Antibody recognition of a bacterial HPr phosphocarrier

A methionine projects from a short helix of a bacterial phosphocarrier of the HPr family, offering a flexible, nonpolar side chain for a partner to enclose. Two more methionines share the helix, and a serine lies just before it. The binder considered here is an antibody Fv that covers this patch.

Target sequence: MLKQSIEIINKLGLHARASNKFTQTASQFKSEVWVTKNGSRVNGKSIMGLMMLAAAKGTVIELETDGADEAEAMRALTDLINGYFGEGE

Starting design: VH: EVQLVQSGAEVKKPGASVKVSCKASGYIYTNSLMHWVRQAPGQGLEWIGYILSELDLTTYRRKFQGRVTMTADTSTSTVYMELSSLRSEDTAVYYCARMDLDIDVPPALAYWGQGTLVTVSS VL: DVQVTQSPSSLSASVGDRVTITCRSSQSVKALNGKSLLSWYLHKPGKAPQLLIYEASSLESGVPDRFSGSGSGTDFTLTISSLQPEDFATYYCQQVHLDVTTFGQGTKVEIK

The two are predicted to dock like this:
């Protein structure tokens, strides 16, 4: 199991479009993926769960990856977040 | 208050398609899923799928893959569920039900349409 | 597919009885802030389903407090502490797992 805190930096935050990209990326891996905001822990492969967090720009979330490919999953997801979910801003 | 109003009852022949609408009013929350659930005579509730109307993003129960299509018209706050290649076992009451996804709102089907009876008979 | 099994499928009870309905999921119900994504509904013929309990144990607004929910993980319980005539209905549990919603098969509660 890997855990890492990361800040949401894209303008719109973890809204529907970003949440969709997150779930698509997370679903490429066999590892479990969990996202926590302020004690609310949701399945990172669930768009319903991610949208319920409503993580705005500047929010710090905790990523968890657990499985055989957990390191690759963590890297892919942190790269996605740090790349503004591909939104340019 | 949220209200969901569905289109009226339909009678169809086997092999046809049906398109049921669900119009929302009184919306308070952003980011919601519209689920579709049916109940055949003498049977329990059966989940069909949902649509995230902002993106036309859909998730369908595997049983319905290839026969169901959900779409949305955000300008009229209306979602549609179309079921094709109808069979007699598709006779059921079809419900739309709304799940709001905001952090302070419980993720449950709190708002239901009145139901639409679809009858498939020769 | 995730399976959700209710027990019993039906029961008969008298007004005033304590009624217990169970719901078991083949996979763990995912938590939100320590709460499970499991709901209970009441459904009467000719009416839309009505939400009773959300997040396993939280009572929906306007629902009488004789209804309660408990459990976590894979095992959940709906309790009606003192059955009333208006509680004659079919009850469904509903869980969410990875964007897929599954209903239990229902429990029909009949008044003796």
């Amino acid at each position: 199991m890997l855990k890492q805190s990361i800040e949401i930096i894209n303008k719109l935050g973890l809204h529907a479009r970003a949440s969709n990209k997150f779930t698509q990326t997370a679903s490429q891996f066999k590892s479990e993926v969990w996202v926590t905001k302020n004690g609310s822990r949701v399945n990172g492969k669930s768009i319903m769960g991610l949208m319920m967090l409503a993580a705005a720009k500047g929010t710090v979330i905790e990523l968890e990856t657990d499985g055989a490919d957990e390191a690759e999953a963590m890297r892919a997801l942190t790269d996605l977040i740090n790349g503004y979910f591909g939104e340019g801003e | 208050e949220v209200q969901l109003v569905q289109s009226g009852a339909e009678v169809k022949k086997p092999g046809a398609s049906v398109k049921v609408s669900c119009k929302a009013s009184g919306y308070i929350y952003t980011n919601s899923l519209m689920h579709w659930v049916r109940q055949a005579p003498g049977q329990g509730l059966e989940w069909i799928g949902y649509i995230l109307s902002e993106l036309d993003l859909t998730t369908y129960r595997r049983k319905f893959q290839g026969r169901v299509t959900m779409t949305a018209d955000t300008s009229t706050s209306t979602v549609y569920m179309e079921l094709s290649s109808l069979r007699s076992e598709d006779t059921a009451v079809y419900y739309c039900a709304r799940m709001d996804l905001d952090i302070d709102v419980p993720p449950a089907l709190a708002y239901w349409g009145q139901g639409t009876l679809v009858t498939v008979s020769s | 597919d995730v399976q959700v099994t209710q027990s019993p499928s039906s029961l008969s009870a008298s007004v005033g009885d304590r009624v217990t309905i169970t719901c078991r999921s083949s996979q763990s119900v995912k938590a939100l802030n320590g709460k499970s994504l499991l709901s209970w509904y009441l459904h009467k013929p000719g009416k839309a389903p009505q939400l009773l309990i959300y997040e396993a144990s939280s009572l929906e607004s306007g629902v009488p407090d004789r209804f309660s929910g408990s459990g976590s993980g894979t095992d959940f319980t709906l309790t009606i502490s003192s059955l009333q005539p208006e509680d004659f209905a079919t009850y469904y549990c509903q869980q969410v797992h990875l964007d897929v919603t599954t209903f239990g098969q229902g429990t029909k509660v009949e008044i003796k």

All structures and outcomes described here are computed predictions, and none has been tested by experiment. Antibody residues carry the prefix H: for the heavy chain or L: for the light chain, while target residues have no prefix. Numbering is sequential along each chain.

In the starting model, Met48 is surrounded by H:Leu33, H:Tyr50, H:Met99, H:Leu101, L:Val96 and L:Asp99. Met51 meets the heavy chain, and Met52 meets both chains. Each step makes one or two replacements in the best design so far.

The first step is H:E54H + H:L55W, in CDR-H2. H:Glu54 only grazes Ala16, while H:Leu55 rests against Arg17 and Asn20 on another target helix. The pair is predicted to be harmful and is set aside. No reliable pose emerges. Tryptophan may be too bulky to lie against this helix, but its effect cannot be separated from the loss of the glutamate.

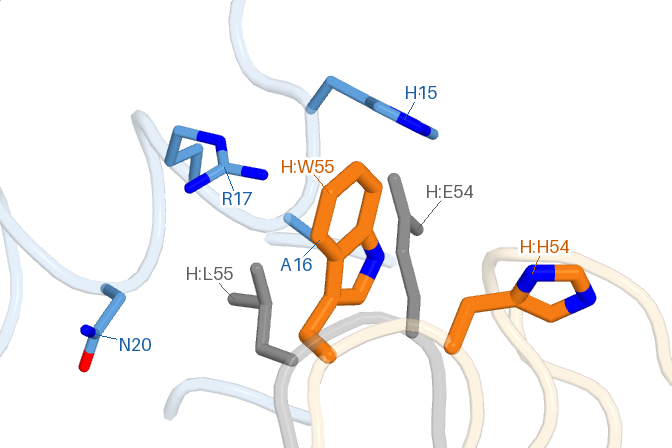
H:E54H + H:L55W is overlaid on the earlier pose, with old side chains in gray, new ones in orange, and target residues His15, Ala16, Arg17 and Asn20 in blue. Each close-up shows one of several predicted models, with close polar atoms joined by dashes; the description keeps to bonds found in a majority of the models.

The second step is H:Y50P + L:L98I. H:Tyr50 in CDR-H2 lies against Met48, and L:Leu98 in CDR-L3 brushes Asn43 and Ser46. The calculation strongly disfavors this combination, and the antibody cannot be placed with confidence. Proline removes an aromatic neighbor of the methionine and may distort the backbone, although the light-chain replacement could also contribute.

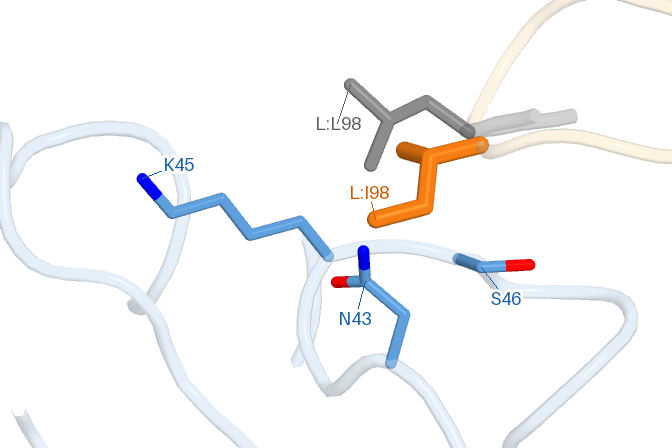
L:L98I is overlaid on the earlier pose beside Asn43, Lys45 and Ser46.

The third step combines H:L101T + L:D99Q. H:Leu101 in CDR-H3 touches Met48, Met51 and Met52. L:Asp99 in CDR-L3 forms hydrogen bonds to Ser46 and to the backbone of Ile47 and Met48. The change is predicted to be very damaging and leaves no dependable pose. It removes a nonpolar contact surface and a charged hydrogen-bond acceptor together, so either loss could be responsible.

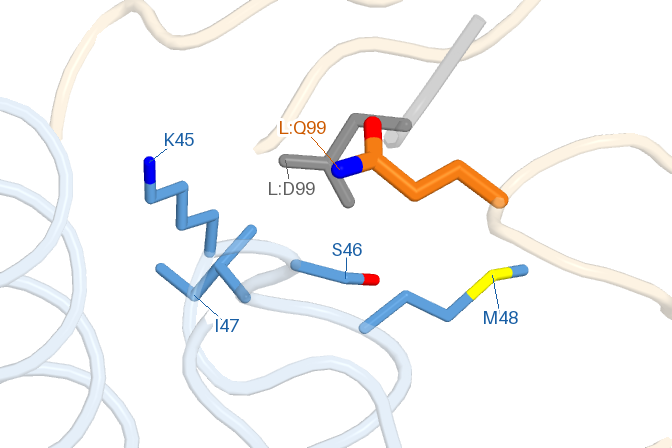
L:D99Q is shown with Lys45, Ser46, Ile47 and Met48.

In the fourth step, H:L52V shortens a CDR-H2 leucine that leans on Met51. The modelled interaction gets weaker, and the starting design stays in place. The valine meets Ile47 instead, and the antibody shifts. H:Ile103 gains His15, but H:Asn31 loses Met51, H:Leu55 loses Arg17 and H:Leu101 loses Met52. The shorter side chain probably lacks the reach to support the original arrangement.

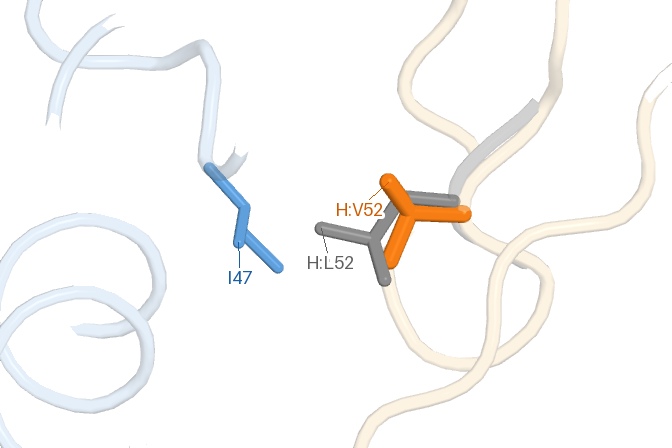
H:L52V is shown near Ile47, with the earlier antibody overlaid on the new pose.

The fifth step, H:I103P, alters a CDR-H3 residue whose backbone forms a hydrogen bond with that of Met52. The replacement is predicted to be helpful and is carried forward. Proline makes only glancing contact with Met52 and Ala54, the hydrogen bond disappears, and H:Asn31 leaves Met51. These contacts do not explain the gain. One possibility is that the proline ring holds the loop in a suitable shape.

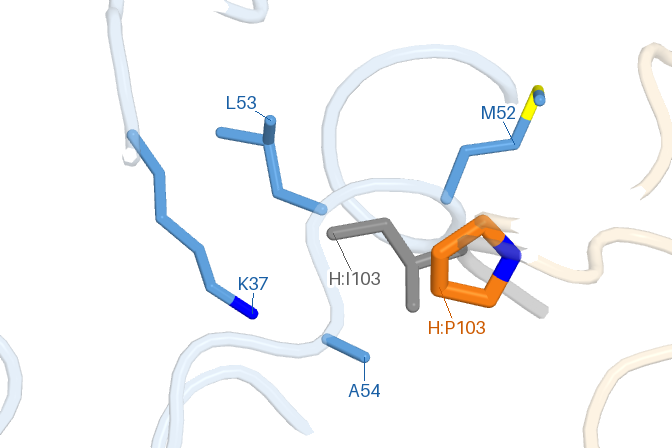
H:I103P is shown with Lys37, Met52, Leu53 and Ala54.

The sixth step is H:L57S, at a CDR-H2 leucine that now lies against Asn20. It is predicted to be harmless but offers no clear advantage, so leucine stays. The serine forms a hydrogen bond to Asn20. Nearby, H:Asn31 regains Met51, H:Leu52 reaches Ala16, and H:Leu55 trades Ala16 for Asn20. The asparagine appears to accept a polar partner about as readily as a nonpolar one.

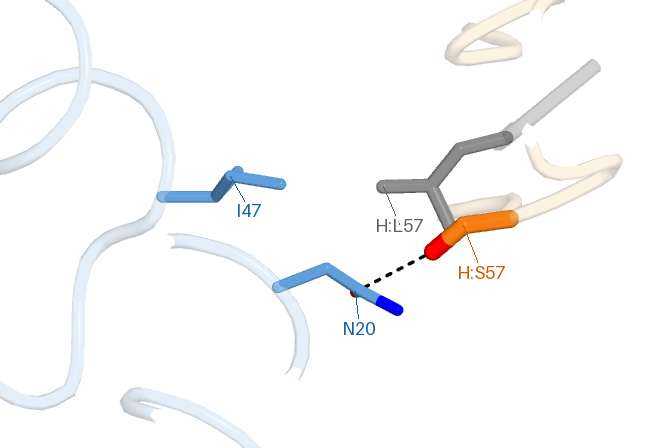
H:L57S is shown with Asn20 and Ile47.

The seventh step, H:L57V + L:D99Y, changes the same neighbor of Asn20 along with the aspartate bonded to Ser46, Ile47 and Met48. The pair is expected to hurt badly, and the model finds no trustworthy pose. A large, neutral tyrosine is probably a poor substitute for the compact carboxylate, though the valine is not tested alone.

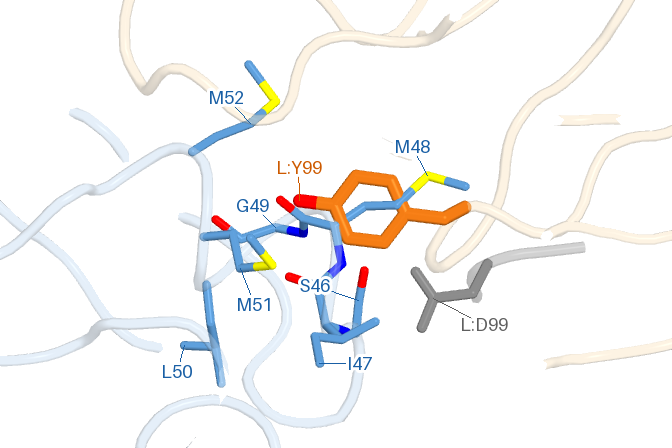
L:D99Y is overlaid on the earlier pose beside Ser46, Ile47, Met48, Gly49, Leu50, Met51 and Met52.

In the eighth step, H:P103W replaces the proline that skims Met52 and Ala54. The modelled interaction gets much weaker, so proline is kept. The antibody shifts, leaving the tryptophan in only faint contact with Arg17. The large ring may not fit in the earlier pose, and any shaping of the loop by proline would also be lost.

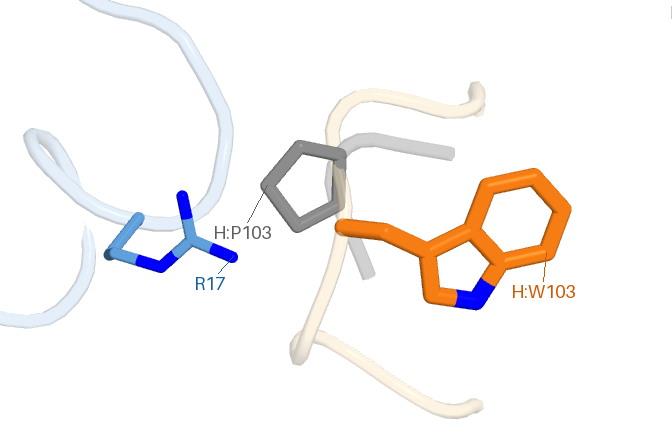
H:P103W is shown near Arg17, with the earlier antibody overlaid on the new pose.

The ninth step, H:L101G, removes the side chain that spans Met48, Met51 and Met52. This is predicted to be highly damaging, and no convincing pose remains. Because the replacement is made alone, it points directly to the importance of this leucine. Glycine probably leaves a gap against the methionines and may also loosen the loop.

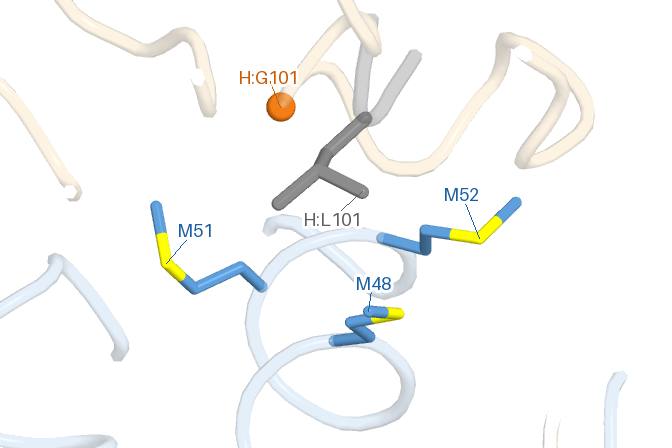
H:L101G is overlaid on the earlier pose beside Met48, Met51 and Met52.

The tenth step, H:D102G, removes the adjacent side chain, an aspartate in marginal contact with Met52. The calculation favors this replacement, which joins H:I103P in the best design so far. Glycine itself only brushes Met51 and Met52. However, H:Asn31 gains a hydrogen bond to the Met51 backbone, H:Leu33 reaches Met51, and H:Leu52 meets Ala16. Removing a charge beside the nonpolar patch, or freeing the backbone to turn, may let the heavy chain settle more closely.

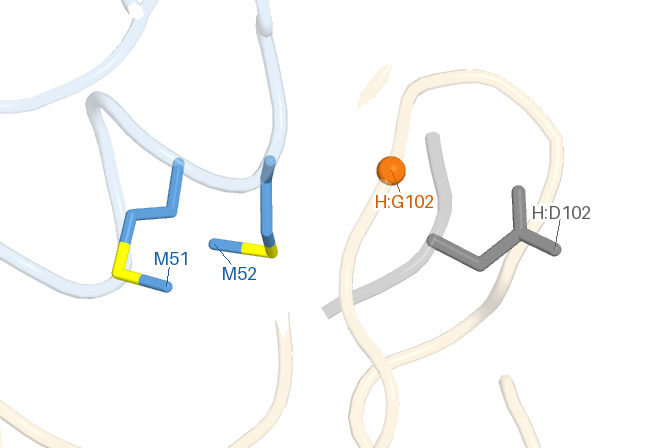
H:D102G is shown with Met51 and Met52.

The eleventh step is H:P107G, at a CDR-H3 proline resting on Met52. It is predicted to be tolerated, with little change either way, and is not adopted. Glycine has no persistent target contact. H:Leu33 also loses Met51, H:Leu55 loses Ala16, and L:Asp99 sits less snugly against Ile47. The contacts do not explain why these losses cost so little.

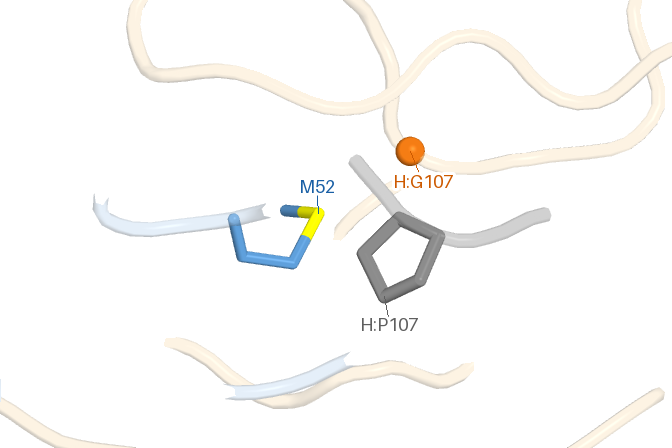
H:P107G is shown with Met52.

In the twelfth step, L:D99R reverses the charge of the residue bonded to Ser46 and the backbone of Ile47 and Met48. It is strongly disfavored by the calculation. Arginine finds no lasting contact with the target, and H:Leu33 loses Met51. Helix geometry suggests a reason. Backbone NH groups in the first turn of a helix lack partners within it, and this end carries a partial positive charge. A carboxylate complements both features, whereas arginine complements neither.

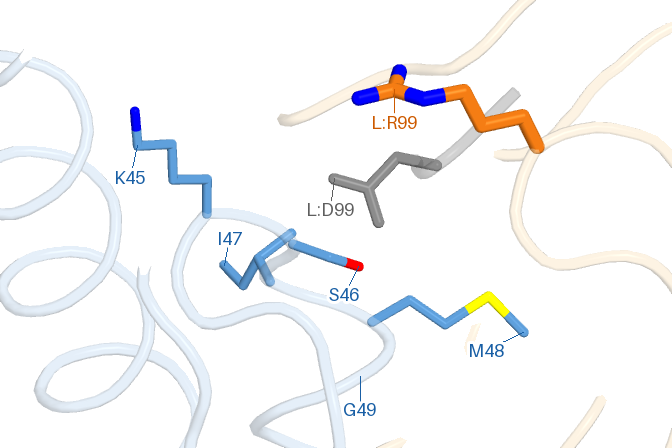
L:D99R is shown with Lys45, Ser46, Ile47, Met48 and Gly49.

The thirteenth step is H:L52Y + L:D99T. H:Leu52 now touches Ala16 and Met51, while L:Asp99 caps the helix beside Ser46. The combination is predicted to be very harmful, and its pose is uncertain. Tyrosine may crowd the space between the target helices, and threonine may be too short and weak an acceptor to replace aspartate. Their separate effects are unknown.

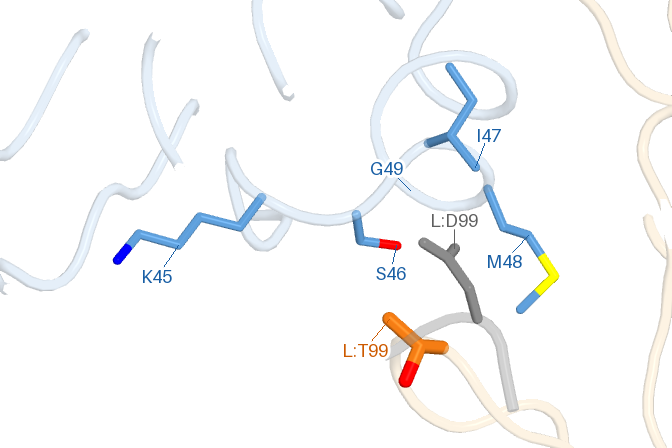
L:D99T is shown with Lys45, Ser46, Ile47, Met48 and Gly49.

The fourteenth step, L:D99I, puts a nonpolar side chain in place of the same helix-capping aspartate. This is expected to hurt severely. Isoleucine merely grazes Ser46 and Met48, and the hydrogen bonds vanish. H:Leu33 also loses Met51, L:Leu32 loses Ser40, and L:Leu98 loses Asn43. Together with the arginine result, this suggests that the position needs a hydrogen-bond acceptor, despite its nonpolar neighbors.

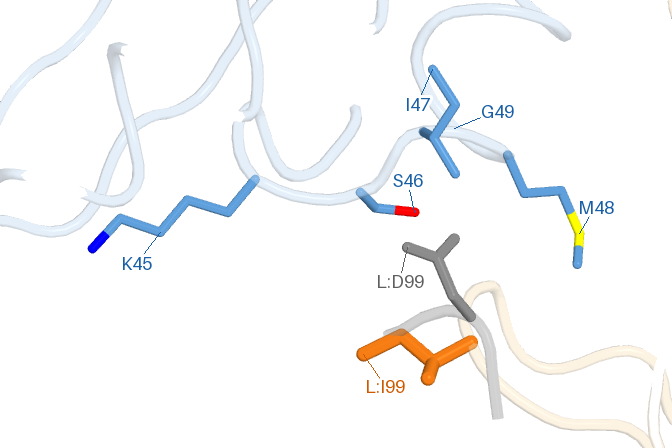
L:D99I is shown with Lys45, Ser46, Ile47, Met48 and Gly49.

The fifteenth step, H:L52I + H:L55I, exchanges two CDR-H2 leucines for their isomer. H:Leu52 touches Ala16 and Met51, and H:Leu55 lies along Ala16, Arg17 and Asn20. The pair is predicted to be advantageous and is kept. H:Ile52 contacts Ile47 and Met51, while H:Ile55 keeps the leucine's partners. H:Leu33 loses Met51, and H:Tyr50 loses Met48. Isoleucine at H:52 may be long enough to bridge Ile47 and Met51, where valine reaches only Ile47, but neither replacement can be credited alone.

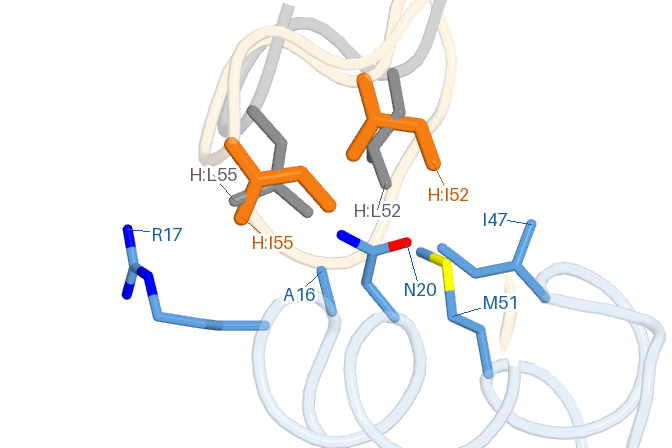
H:L52I + H:L55I is shown with Ala16, Arg17, Asn20, Ile47 and Met51.

The best design overall carries H:L52I + H:L55I + H:D102G + H:I103P. The calculation strongly favors it over the start and models its interface with confidence.

Final design: VH: EVQLVQSGAEVKKPGASVKVSCKASGYIYTNSLMHWVRQAPGQGLEWIGYIISEIDLTTYRRKFQGRVTMTADTSTSTVYMELSSLRSEDTAVYYCARMDLGPDVPPALAYWGQGTLVTVSS VL: DVQVTQSPSSLSASVGDRVTITCRSSQSVKALNGKSLLSWYLHKPGKAPQLLIYEASSLESGVPDRFSGSGSGTDFTLTISSLQPEDFATYYCQQVHLDVTTFGQGTKVEIK

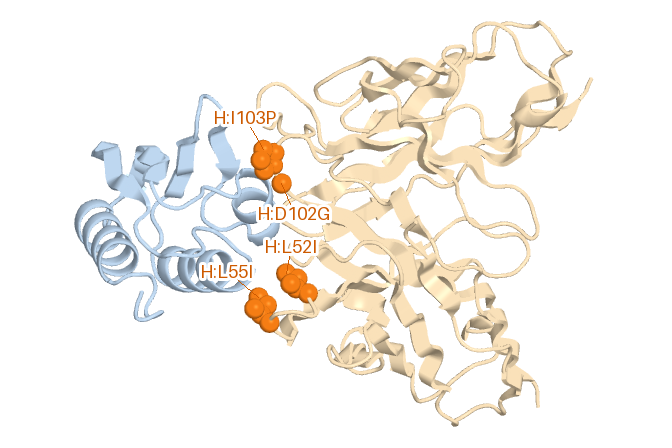
The whole final complex is shown with the target in pale blue, the antibody in pale orange, and side chains that differ from the start as orange spheres.

Against this target, the predictions favor a nonpolar cover for the methionines joined to a polar cap for their helix. H:Leu101 spans all three methionines. H:Leu33, H:Met99 and L:Val96 help enclose Met48, and L:Leu32 and L:Leu37 meet Met52. L:Asp99 supplies the cap, with a short, negatively charged side chain directed at Ser46 and the backbone of Ile47 and Met48.

Around this core, the predictions favor medium-sized aliphatic side chains at H:52 and H:55, glycine at H:102 and proline at H:103, with H:Asn31 bonded to the Met51 backbone. They tolerate serine at H:57 and glycine at H:107. They argue against replacing L:Asp99, stripping the side chain from H:Leu101, shortening H:52 to valine or placing tryptophan at H:103. Large aromatics at H:52 or H:55 and proline at H:50 also look unfavorable, although that evidence comes only from paired replacements.